An antibody Fv against mosGCTL-7, substitution by substitution

The target is mosGCTL-7, a C-type lectin from the mosquito Aedes aegypti. Its sequence is: KKFFIPNLKANWHKAHEFCISLDMNMVSVESPKDHDELVQFVRKTDKFSNATRFWLGASDLAEEGVYTWVSSSRLMTFTNWAENEPSSTEAENCVEMIHNTYVNRIWTWNDIDCRGFKAYIVCEERQSIAQFR

The site spans strands and loops, and is approached by an antibody Fv with a heavy chain (HC) and a light chain (LC). The starting design is: VH: QVQLQQSGPRLVRPSQTLSLTCAISGDSIDDDESYWSWIRQSPSRGLEWLGRTDGYSPGGNDYAVSVKSRITVNPDTSRNQFTLQLNSVTPEDTALYYCALEGKEVKTSGTFIAYWGQGTLVTVSS VL: QSALTQPASVSGSPGQSITISCTGTSSDVGGSNAVSWYQQHPDKAPKVLLYEVSKLASGVSSRFSGSKSGNTASLTISGLQAEDQADYHCSSQASNGQQVFGGGTKLTVL

Binder residues carry HC or LC and are numbered sequentially along each chain; residues without a prefix belong to the target. The site offers basic K9 and R53, acidic E85, E92 and D111, polar S49 and N50, and nonpolar surface at I98, Y102 and V103. All structures and outcomes here are computed predictions, with no laboratory measurement behind them. Each mutant is made from, and compared with, the working design, meaning the best so far.

Q: What happens to predicted binding if we go with HC F112V?

A: It gets much weaker. HC F112, in CDR-H3, rests against target Y102 and V103, whereas the valine mutant cannot be placed reliably on the target. Valine is still hydrophobic, but probably too short to fill the ring's space. The starting design stays.

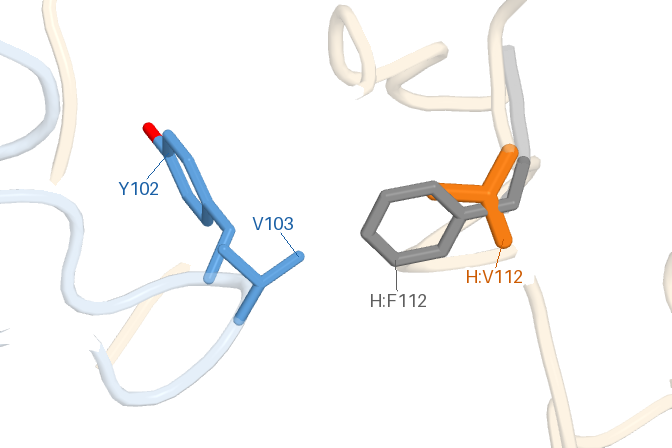
HC F112V beside target Y102 and V103, with the old side chain gray, the new one orange and target residues blue. The close-ups each come from a single predicted structure, whose polar contacts are dashed; the text counts only contacts that most of the models share.

Q: Is this binder improved by HC E33R?

A: It appears not; predicted binding worsens sharply. HC E33, in CDR-H1, forms salt bridges with target K9 and R53 and lies against A51 and R53. With arginine, no convincing complex emerges, plausibly because a positive charge now faces other positive charges. The glutamate stays.

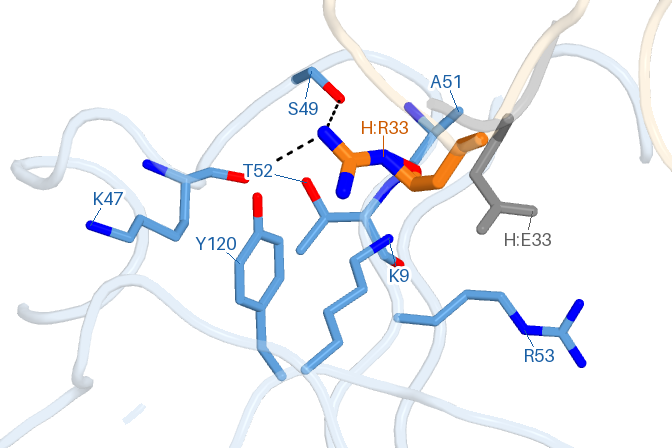
HC E33R with nearby target residues, including K9, A51 and R53.

Q: Which direction does predicted binding move with HC F112Y?

A: Steeply downward. Tyrosine keeps the ring that meets target Y102 and V103 and adds only a hydroxyl, yet the binder's placement becomes uncertain. There may be no room or hydrogen-bond partner for that polar group. Phenylalanine is retained.

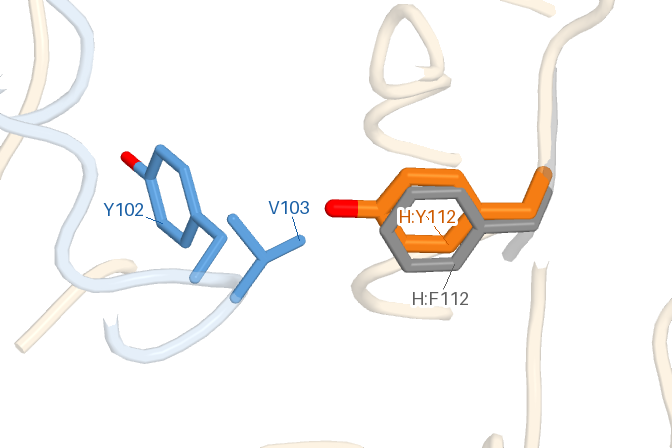
HC F112Y beside target Y102 and V103.

Q: What happens to predicted binding if we go with HC E33I?

A: It gets far weaker. Isoleucine cannot make glutamate's salt bridges to target K9 and R53, and the mutant has no dependable bound arrangement. Since a neutral side chain also fares badly, repulsion is unlikely to be arginine's only problem: the negative charge itself seems to matter. The working design is unchanged.

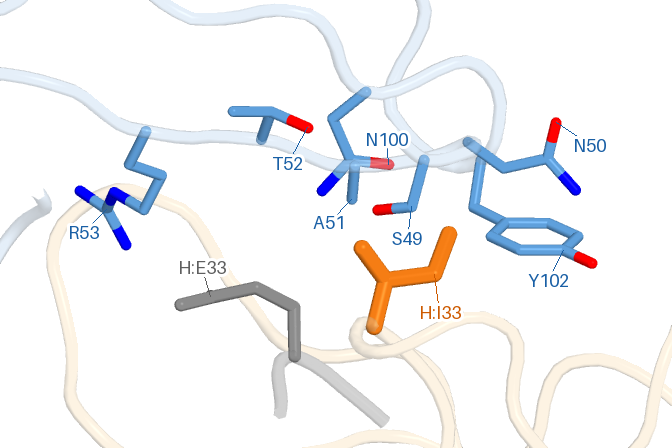
HC E33I with surrounding target residues, including A51, R53 and Y102.

Q: Is this binder improved by HC D31R?

A: It appears so; predicted binding strengthens. In CDR-H1, aspartate's hydrogen bond to target Y102 gives way to arginine lying against S49. HC D27 gains a hydrogen bond to N50, while HC D32 loses its close packing with K9 but keeps the salt bridge. The longer side chain may let the loop settle more favorably along this polar stretch. HC D31R joins the working design.

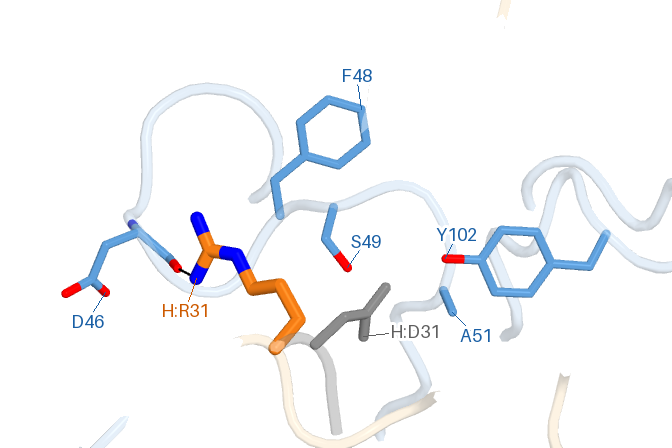
HC D31R near target D46, F48, S49, A51 and Y102.

Q: Which direction does predicted binding move with LC Y51F?

A: Nowhere; it stays roughly flat. In the working design this framework tyrosine leans on target V103, and phenylalanine does the same. The ring seems to supply the contact, with little help from the hydroxyl. The substitution is not carried forward.

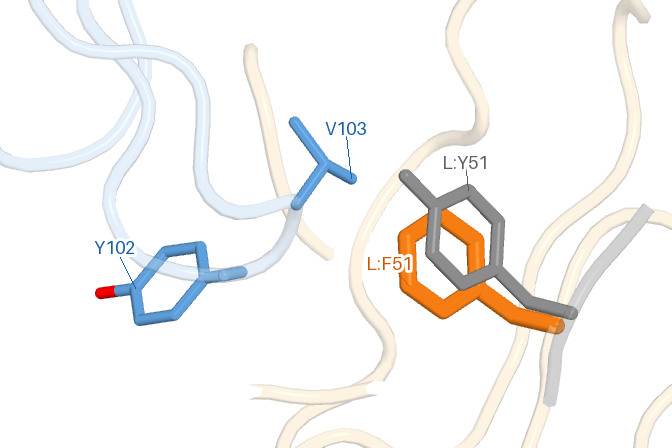
LC Y51F beside target Y102 and V103.

Q: What happens to predicted binding if we go with HC F112Y, now that HC D31R is present?

A: It again gets much weaker. Phenylalanine still contacts target Y102 and V103, and tyrosine again leaves the complex poorly defined. The change in CDR-H1 apparently does nothing to accommodate a hydroxyl in CDR-H3, so HC F112 stays.

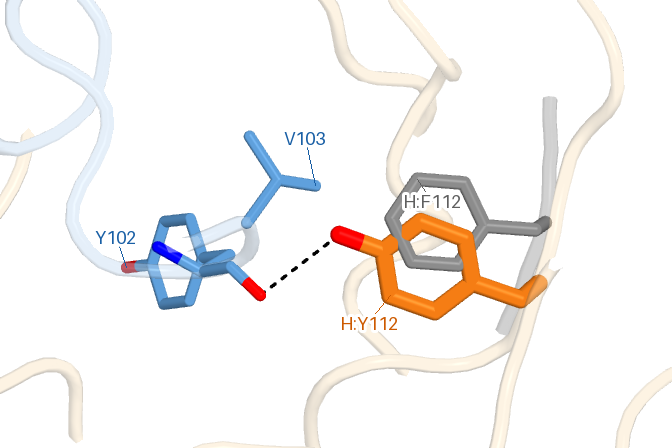
HC F112Y shown with target Y102 and V103.

Q: Is this binder improved by HC E105G?

A: It appears so; modelled binding is stronger. This CDR-H3 glutamate only grazes target R53, whereas glycine hydrogen-bonds to it through the backbone. Next door, HC V106 gains a backbone hydrogen bond to N110. HC F112 loses contact with Y102, and LC K55 no longer sits near the similarly charged R105. Glycine's flexibility probably lets the main chain fit the target's strands better. HC E105G is carried forward.

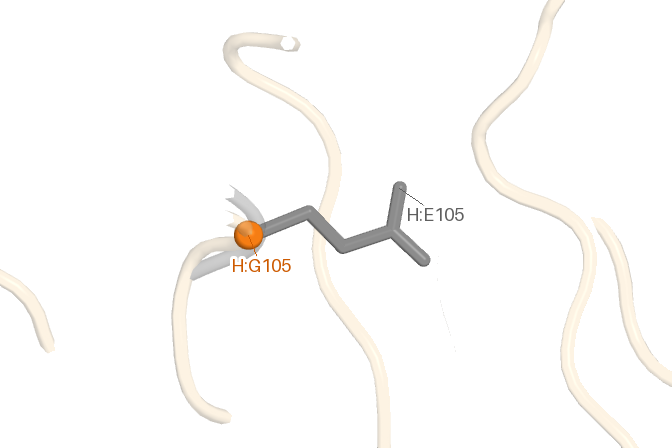
HC E105G, with no target residue close enough to be drawn.

Q: Which direction does predicted binding move with HC V106S?

A: Downward, by a wide margin. HC V106 nestles against target I98 and R105 while its backbone hydrogen-bonds to R53 and N110. The serine mutant finds no trustworthy position. Serine offers the same backbone groups, so the likely cost is the nonpolar bulk that seats this part of CDR-H3. Valine stays.

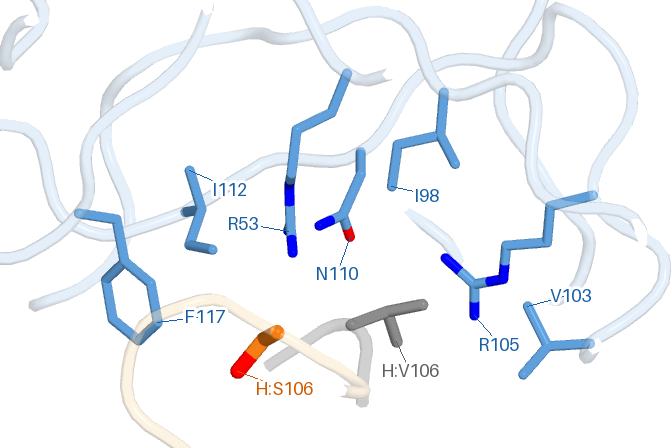
HC V106S laid onto the earlier design's pose, with target residues including R53, I98, R105 and N110.

Q: What happens to predicted binding if we go with HC D32S?

A: It gets weaker. The CDR-H1 aspartate forms a salt bridge with target K9, while serine merely brushes S49, A51 and Y102. HC R31 also shifts from S49 to D46. Losing the charge pair is the simplest explanation, although the neighbor's shift may contribute. The aspartate is kept.

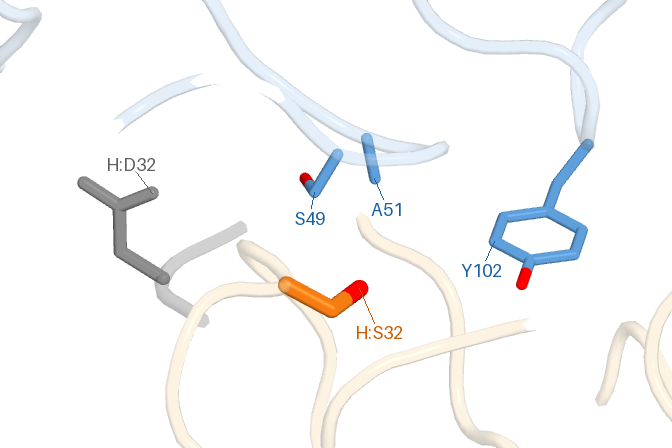
HC D32S, with the old binder laid onto the new pose, near target S49, A51 and Y102.

Q: Is this binder improved by HC G103K?

A: It appears not; predicted binding worsens greatly. This CDR-H3 glycine hardly reaches target Y102, while lysine lies against it. HC V2 also gains contact with Y102, HC V106 meets V103, and LC Y51 hydrogen-bonds to the V103 backbone, but HC D27 loses its hydrogen bond to N50. These contacts do not explain so large a drop; an unpaired positive charge is one possibility. The working design stands.

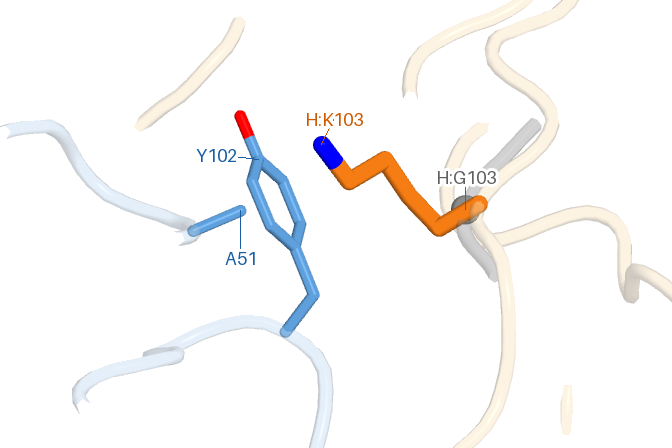
HC G103K beside target A51 and Y102.

Q: Which direction does predicted binding move with HC G103Q?

A: Upward. Glutamine turns glycine's glancing contact with target Y102 into close packing. Framework residue HC V2 also meets that tyrosine, while HC Y115 lets go of it. Lysine reaches Y102 too, so glutamine's advantage may be that it fills the space without bringing a charge. HC G103Q enters the working design.

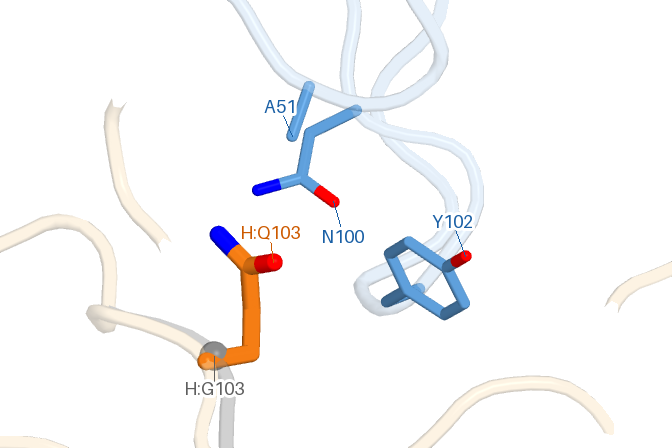
HC G103Q beside target A51, N100 and Y102.

Q: What happens to predicted binding if we go with HC Q103Y?

A: It gets weaker. Tyrosine keeps the contact with target Y102 and adds A51, and LC Y51 gains a hydrogen bond to the V103 backbone. However, Y102 loses its hydrogen bond from HC D27 and its contact with HC L101, and the salt bridge between HC E33 and R53 breaks. The bulky ring seems to gain surface at its neighbors' expense. Glutamine stays.

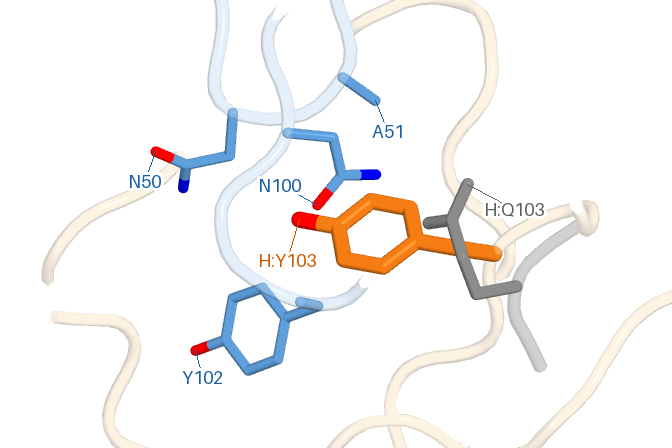
HC Q103Y near target N50, A51, N100 and Y102.

Q: Is this binder improved by HC R31Y?

A: It appears not; computed binding worsens. Tyrosine rests against target S49 just as arginine does, and HC E33 gains packing with A51 and R53, so the contacts leave the decline unexplained. Arginine outranks both aspartate and tyrosine, perhaps because its positive charge suits the nearby target D46. Arginine is retained.

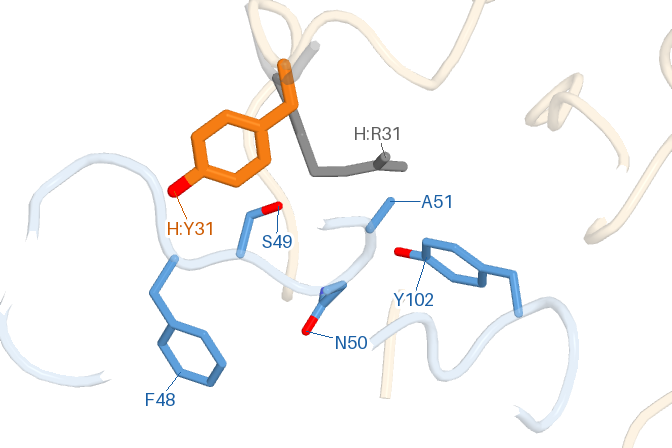
HC R31Y near target F48, S49, N50, A51 and Y102.

The best design overall carries HC D31R+E105G+G103Q. It is predicted to bind far better than the starting design, and its interface is modelled with confidence. Its sequence is: VH: QVQLQQSGPRLVRPSQTLSLTCAISGDSIDRDESYWSWIRQSPSRGLEWLGRTDGYSPGGNDYAVSVKSRITVNPDTSRNQFTLQLNSVTPEDTALYYCALEQKGVKTSGTFIAYWGQGTLVTVSS VL: QSALTQPASVSGSPGQSITISCTGTSSDVGGSNAVSWYQQHPDKAPKVLLYEVSKLASGVSSRFSGSKSGNTASLTISGLQAEDQADYHCSSQASNGQQVFGGGTKLTVL

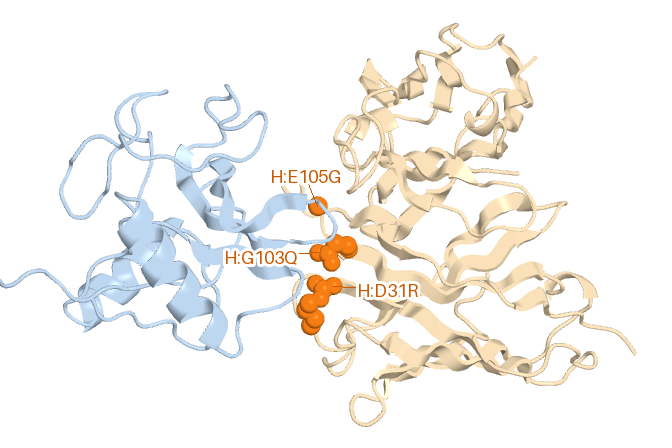
The whole final complex, with the target pale blue, the binder pale orange and the side chains that differ from the start as orange spheres.

Against this target, the predictions favor an interface carried by CDR-H1 and CDR-H3. In CDR-H1 they favor acidic HC D32 and HC E33 opposite the basic patch of K9 and R53, with arginine at HC 31 beside S49. HC D27 hydrogen-bonds to N50 and Y102, and in CDR-H3 HC K107 pairs with E85, E92 and D111, although no mutant tests either residue.

Elsewhere in CDR-H3, they favor glutamine at HC 103 against Y102, glycine at HC 105 where the backbone meets R53, nonpolar valine at HC 106 against I98, V103 and R105, and phenylalanine at HC 112 against V103. At LC 51, tyrosine and phenylalanine serve about equally.

They disfavor removing or reversing the negative charges facing K9 and R53, making HC 106 small and polar, shrinking HC F112 or adding a hydroxyl to it, and placing lysine or tyrosine at HC 103. Extra contact alone does not ensure better predicted binding, so each substitution is best judged by its charge, its fit and what its neighbors lose.